# A minibinder against a pyridoxamine 5'-phosphate oxidase family protein

A phenylalanine on a surface helix sat at the centre of this site, flanked by aliphatic side chains, a long loop and nearby strands. The target was a pyridoxamine 5'-phosphate oxidase family protein from Hyphomicrobium sp., and the binder was a 76-residue minibinder. All structures were computed, and every outcome is a prediction drawn from those models, not a measurement.

Target sequence: MEEALRAKILDLLSSQHLMTLATIRPDGYPQATTVNYINDGLTVYFATDAASQKVANITLNNKVSIAITSQTEDFYRLSGLSMSGVARRILEKHIADEIVLRLFSTLPQSKRYVPHDPERLAVYLITPVAMALVDYASGFGKRCLVEL

Starting binder: SKEEEKRRKMYKLLTKVAEQLIAIGKDQGDDSDDMKELKKLTKAYKANPNDDEIQEKLKSQALKLIVKYGAIFFNN

Computed backbone of the complex, before any changes:
């Protein structure tokens, strides 16, 4: 991967905290949900309710996609990342616990929503296999593709 | 040393998380025993940042309350 492209992807990943996560239902329909994430290099981490539909989806099919966009109202300053990846559940307790602490630390303090009685958390990493970056500041609609 | 850096990073992370949870609990009017225990352990950890037993107790208590307040983890 070109160094400049990698830097742009990492800047976008590290500057955002919400992603759209696409998973595949047992009936074949995609499910798209908004989740909080963190990254470590190109590896993306998230956590969710272990009883959720997305956990069931990933258990049967670990191929996922994510979409991340810059938070801007200026259409000509938009950048967006699409990533195809493989999700793996983190079962190592110390690693999973630290990821949960890091995820929670990124939450805005001014807005709170309290879920009722979650059973437990499932923690995942996503290893990318392909990416597409669109950066309108570099050229309208220009798409940079990466195969890993 | 690498172990000193790791301990300092965990201190920053865990105290930040604990303070966030305490603030949420205040906003929500949470006077539960779990929140009281979090406050007690946070004070003890700040006074004894190198005590691994206190660190582990605070981590466990924080994770318990994250499940209670962690809106970002629920999307069905």
């Amino acid at each position: 991967m070109e160094e400049a492209l990698r830097a742009k992807i990492l800047d976008l990943l590290s500057s955002q905290h919400l992603m759209t996560l696409a998973t595949i239902r047992p009936d074949g329909y995609p499910q798209a949900t908004t989740v909080n994430y963190i990254n470590d290099g190109l590896t993306v981490y998230f956590a969710t309710d272990a009883a959720s539909q997305k956990v069931a989806n990933i258990t049967l099919n670990n191929k996922v996609s994510i979409a991340i966009t810059s938070q801007t109202e200026d259409f000509y300053r938009l950048s967006g990342l699409s990533m195809s990846g493989v999700a793996r559940r983190i079962l190592e307790k110390h690693i999973a616990d630290e990821i949960v602490l890091r995820l929670f630390s990124t939450l805005p303090q001014s807005k709170r929503y309290v879920p009722h009685d979650p059973e437990r958390l499932a923690v995942y990493l996503i290893t990318p296999v392909a990416m597409a970056l669109v950066d309108y500041a570099s050229g309208f609609g220009k798409r940079c593709l990466v195969e890993l | 040393s690498k172990e000193e850096e790791k301990r300092r990073k965990m201190y920053k992370l865990l105290t930040k998380v604990a303070e966030q949870l305490i603030a949420i609990g205040k906003d929500q009017g949470d006077d539960s025993d779990d929140m009281k225990e979090l406050k007690k352990l946070t004070k003890a950890y700040k006074a004894n940042p190198n005590d691994d037993e206190i660190q582990e107790k605070l981590k466990s208590q924080a994770l318990k309350l994250i499940v209670k307040y962690g809106a970002i983890f629920f999307n069905n």

Binder helices 1 and 3 lay against the target helix carrying L101 and F104. Each variant was built from and compared with the reference, meaning the best design up to that point.

## Helix 3 and the tail

L63R replaced a helix 3 leucine that rested on target D97, V100 and L101. The modelled interaction became much weaker. No reliable placement emerged for the binder, probably because a long, charged side chain suited this largely nonpolar patch poorly.

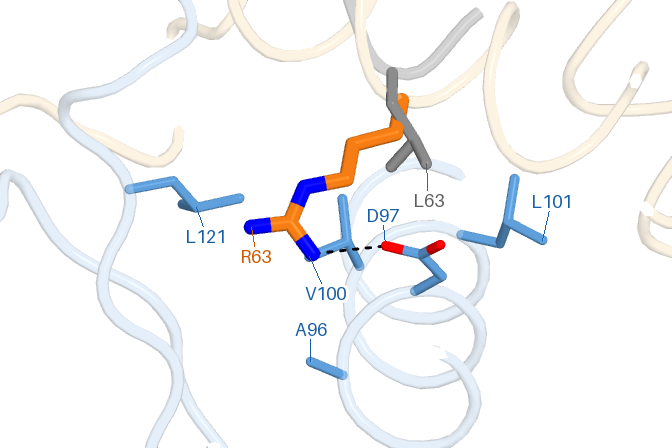
L63R near target D97, V100 and L101, with the old side chain gray, the new one orange and target residues blue. Dashes in these pictures mark polar contacts in a single prediction; the discussion ignores those that don't recur across predictions.

N76Q lengthened the binder's terminal residue, which had grazed target Q31, S52, Q53 and K54. It was predicted to boost binding and became the reference. Q76 only brushed target T33 and K54, while binder Q20 gained a hydrogen bond to the target L107 backbone. The faint tail contacts did not explain the gain.

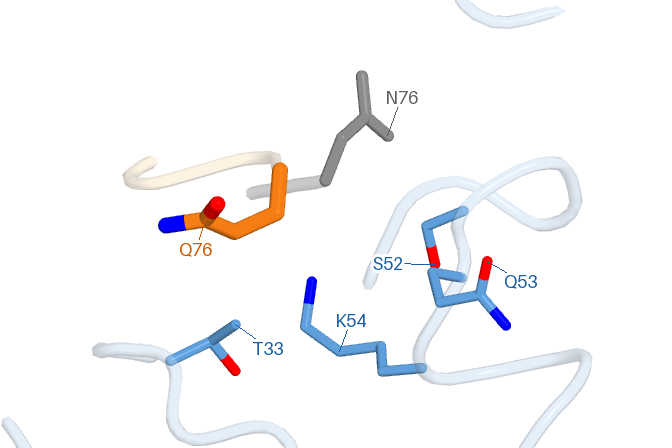
N76Q beside target T33, S52, Q53 and K54.

## Around target F104 and the adjoining loop

L21G removed a helix 1 side chain that lay against target F104. Predicted binding fell sharply. Glycine made no lasting contact, and it probably cost both hydrophobic packing and helix stability.

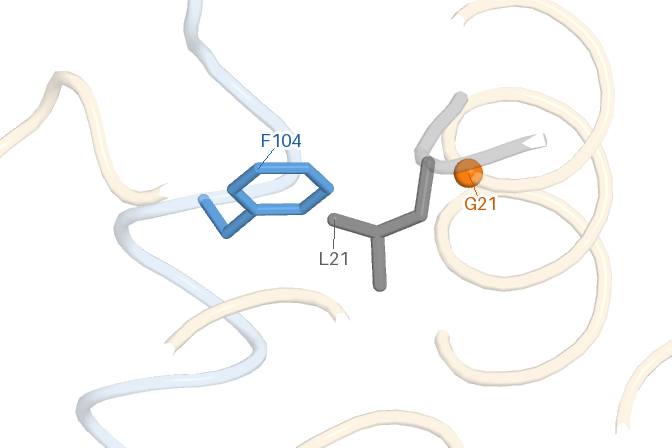
L21G opposite target F104.

I72G stripped a helix 3 side chain that had no persistent target contact in the reference. The modelled interaction was essentially unchanged, and the variant was not kept. G72 skimmed target H116, binder F74 picked up target L103, and binder Q20 lost its hydrogen bond to target L107. The isoleucine apparently contributed little.

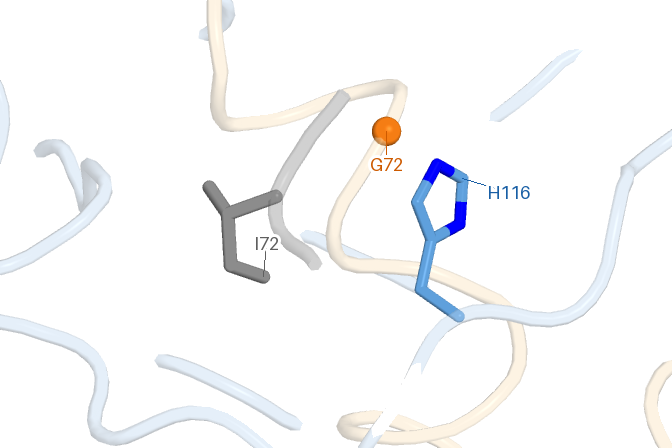
I72G near target H116, with the old binder laid onto the new pose.

G70M added a side chain at a helix 3 glycine with no regular target partner. This was expected to hurt binding badly. M70 reached target F104, but the bond from binder Q20 to target L107 disappeared. The added bulk may have crowded the interface.

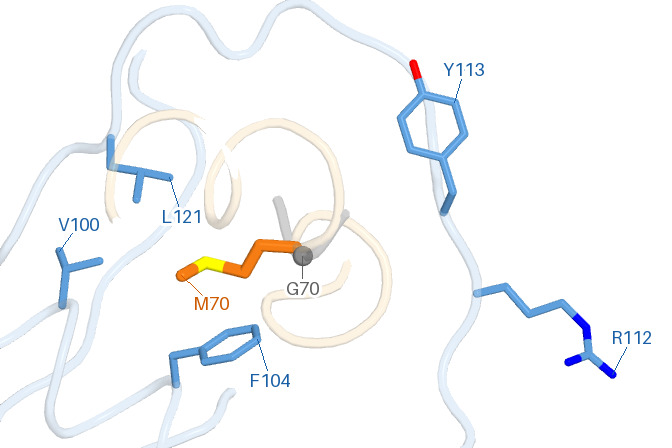
G70M among target V100, F104, Y113 and L121.

L21A shortened the binder leucine on target F104 to a methyl group. The modelled interaction weakened greatly. Alanine scarcely reached F104, and binder Q20 again lost its bond to target L107. Since alanine favors helices, lost packing explains both position 21 results better than flexibility alone.

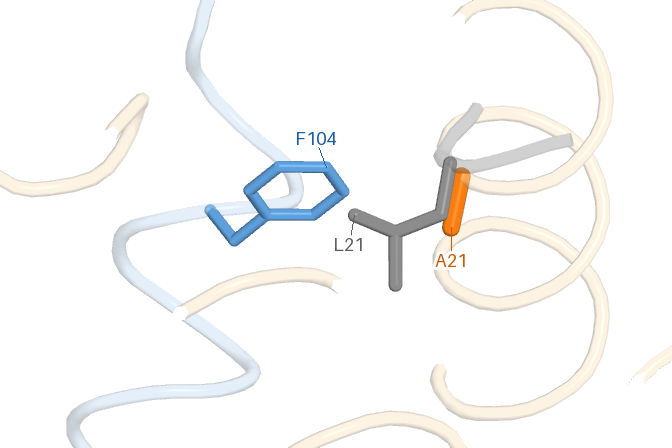
L21A facing target F104.

G70E put an acidic side chain on the binder's noncontacting glycine. It was predicted to diminish binding severely. E70 met target P118 and L121, while binder I66 lost target L101. Two chemically different replacements had fared alike, suggesting limited room at this position.

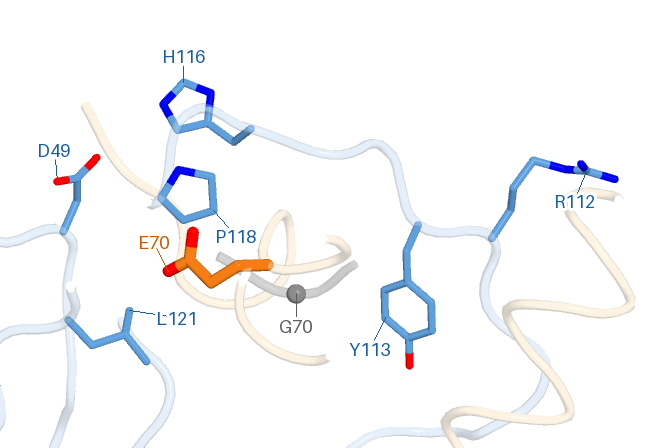
G70E near target H116, P118 and L121.

## The end of helix 3 and the face of helix 1

F74L exchanged a binder ring that then leaned on target L18 for a smaller, branched side chain. The modelled interaction got weaker. L74 made only glancing contact with target T34, so it probably lacked the ring's reach.

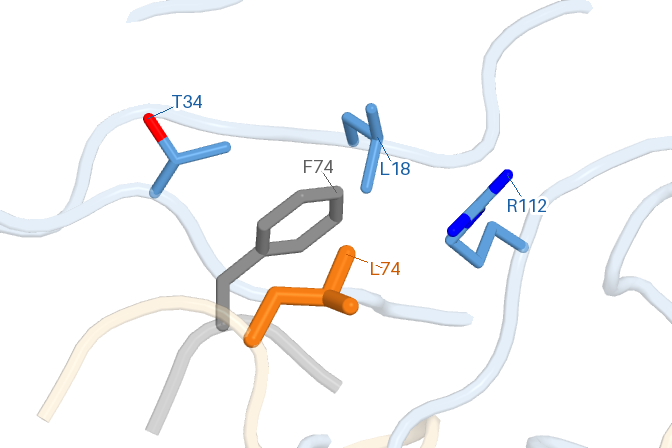
F74L with target L18, T34 and R112.

L13K and F74W came together, replacing a helix 1 leucine on target L101 and R102 and the phenylalanine on target L18. Predicted binding dropped steeply, and the model could not place the binder with confidence. Lysine beside target R102 may have traded packing for charge repulsion, but neither substitution was isolated.

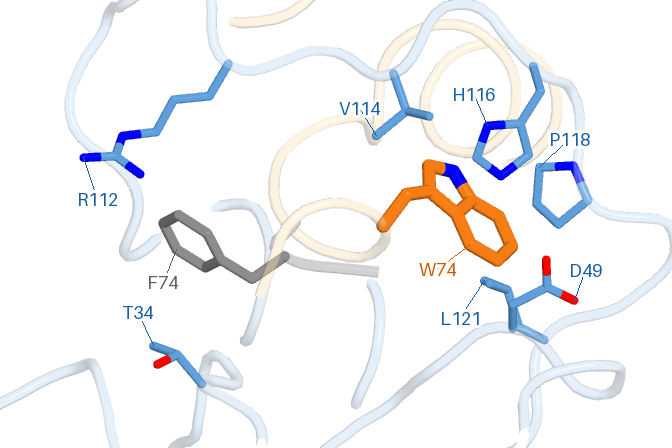
F74W near target T34, D49 and R112, with the variant laid onto the earlier design's pose.

V67A and I72K changed two helix 3 residues: a valine touching target P118 and L121, and the isoleucine without a stable partner. The pair was expected to help, and both were carried forward. A67 kept target P118, and K72 met target H116 and E119. Binder K68 gained target P115 and a backbone hydrogen bond to H116, while binder Y69 gained target V114. A smaller residue and a positive charge near E119 may have let the target loop settle closer, though the credit could not be divided.

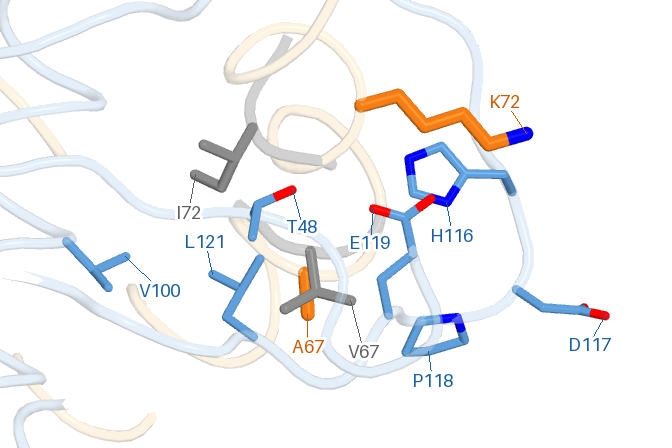
V67A and I72K beside target H116, P118, E119 and L121.

L13F enlarged the binder leucine lying on target L101 and R102. The modelled interaction became far weaker. F13 kept both partners and added target S105, but binder L14 lost target L101, and binder K16 lost its packing and hydrogen bond with S105. The ring seemingly displaced its neighbours.

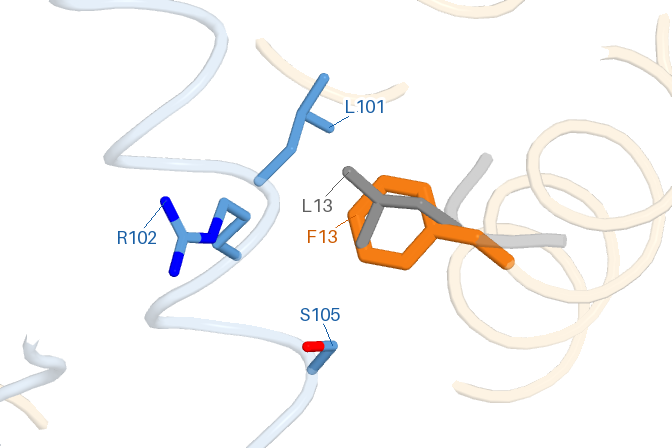
L13F against target L101, R102 and S105.

## The target loop and the binder's periphery

K68R and K72F replaced two binder lysines. K68 had touched target P115 and bonded through its backbone to H116, while K72 had touched target H116 and E119. Together the substitutions were predicted to diminish binding. The binder shifted, leaving R68 barely in reach of H116 and F72 against target L107 and Y113. Binder D27 gained a salt bridge to target R112, which apparently did not offset lost packing on target V114, P118 and L121.

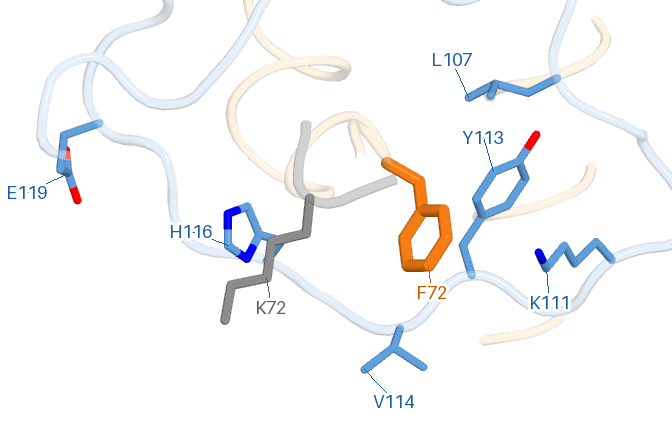
K72F with target L107, Y113, H116 and E119.

Y11A removed a helix 1 ring that had no consistent contact with the target. Predicted binding stayed about level, and the reference was retained. Alanine made no steady contact either, as expected for a position outside the interface.

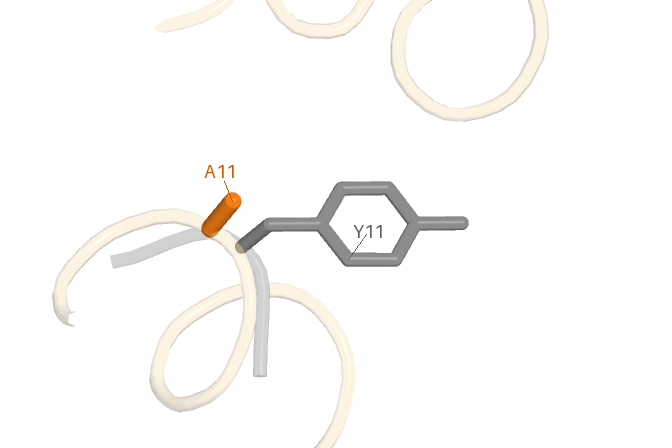
Y11A, with no target residue close enough to draw.

K68E reversed the charge of the binder lysine engaging target P115 and H116. The modelled interaction weakened. E68 kept a backbone bond to H116 but lost P115, and binder A67, Y69 and A71 lost contacts with target P118, V114 and L121. Repulsion from target D117 and E119 may have contributed.

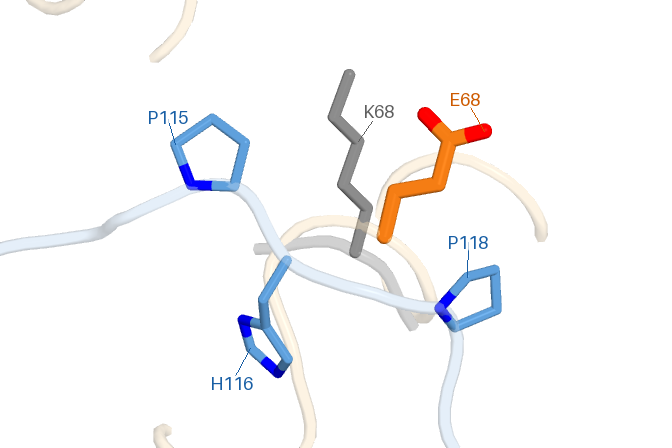
K68E beside target P115, H116 and P118.

F73H put a polar ring in place of the binder phenylalanine that by then rested on target K111 and Y113. The modelled interaction got stronger, making this variant the reference. H73 kept both partners and added a hydrogen bond to K111. Binder Y69 gained packing on target Y113, although binder Q28 lost its bond to that residue's backbone. Histidine probably suited this partly polar edge by combining a flat ring with hydrogen bonding.

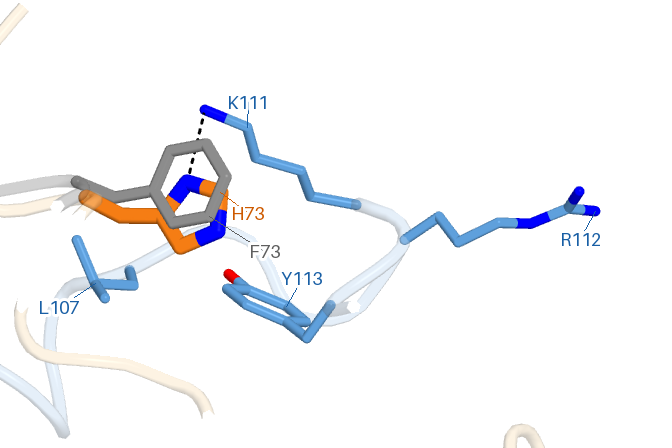
F73H near target K111, R112 and Y113.

## The pocket between the target's helix and strands

F74W, this time alone, enlarged a binder residue whose surroundings had changed. In this reference, F74 sat among target V100, L103, F104, L107 and L121, with a backbone bond to target N36. The substitution was expected to hurt greatly. W74 kept most of those neighbours and formed hydrogen bonds to target N36, T48 and D49, but binder K68, Y69 and A71 each lost an interaction. Fitting the larger ring probably loosened helix 3 from the target loop.

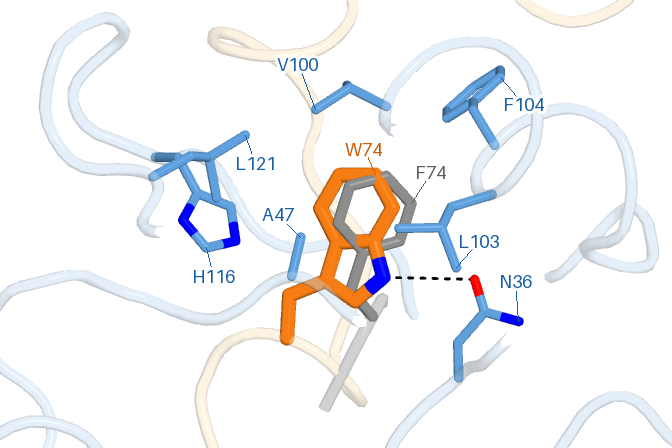
F74W among target N36, V100, L103, F104 and L121.

L21E and F74L together altered the binder leucine on target F104 and the phenylalanine in the nonpolar pocket. Predicted binding diminished drastically. In a shifted pose, E21 formed a salt bridge with target R112 and L74 lay on target Y113, while binder V17, Q20 and I24 all lost their packing on F104. The salt bridge seemingly could not replace that hydrophobic cover, although either substitution could have driven the loss.

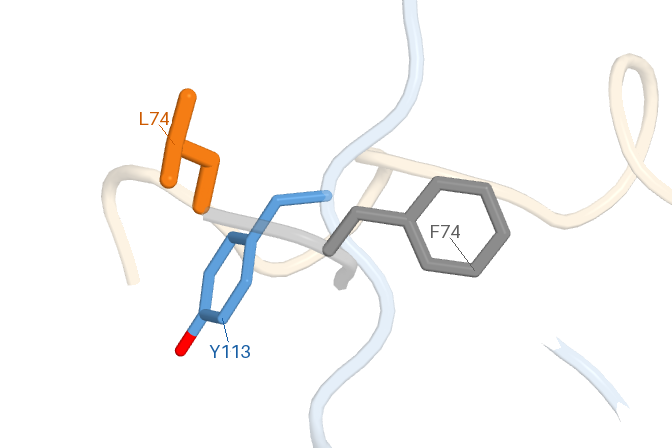
F74L near target Y113, with the old binder laid onto the new pose.

## The whole interface

The best design carried V67A, I72K, F73H and N76Q. Its modelled interaction was far stronger than that of the starting binder, and its interface was predicted with confidence.

Final binder: SKEEEKRRKMYKLLTKVAEQLIAIGKDQGDDSDDMKELKKLTKAYKANPNDDEIQEKLKSQALKLIAKYGAKHFNQ

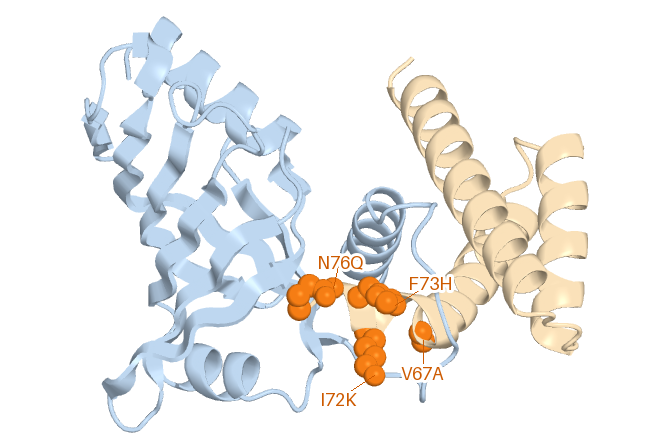
The final complex, with the target pale blue, the binder pale orange and side chains that differ from the start as orange spheres.

The predictions favored a closely fitted aliphatic surface over target V100, L101 and F104. Binder L13, L21 and L63 were best left as leucines, supported by V17, I24 and I66, which were not varied. Binder position 70 favored glycine, and position 74 favored phenylalanine, which ended up in the pocket beside target L103 and L121.

Along the target loop from K111 to E119, the models preferred binder A67 and K72 as a pair, lysine at 68 and a hydrogen-bonding ring at 73. Glutamine was preferred to asparagine at binder position 76, while position 11 tolerated alanine.

The predictions argued against adding charge to the nonpolar centre, shrinking binder L21, making position 68 acidic, or adding bulk at 13, 70 or 74. Several variants gained a contact at the substituted residue yet lost predicted binding as neighbours disengaged, so each substitution is best judged across the whole interface.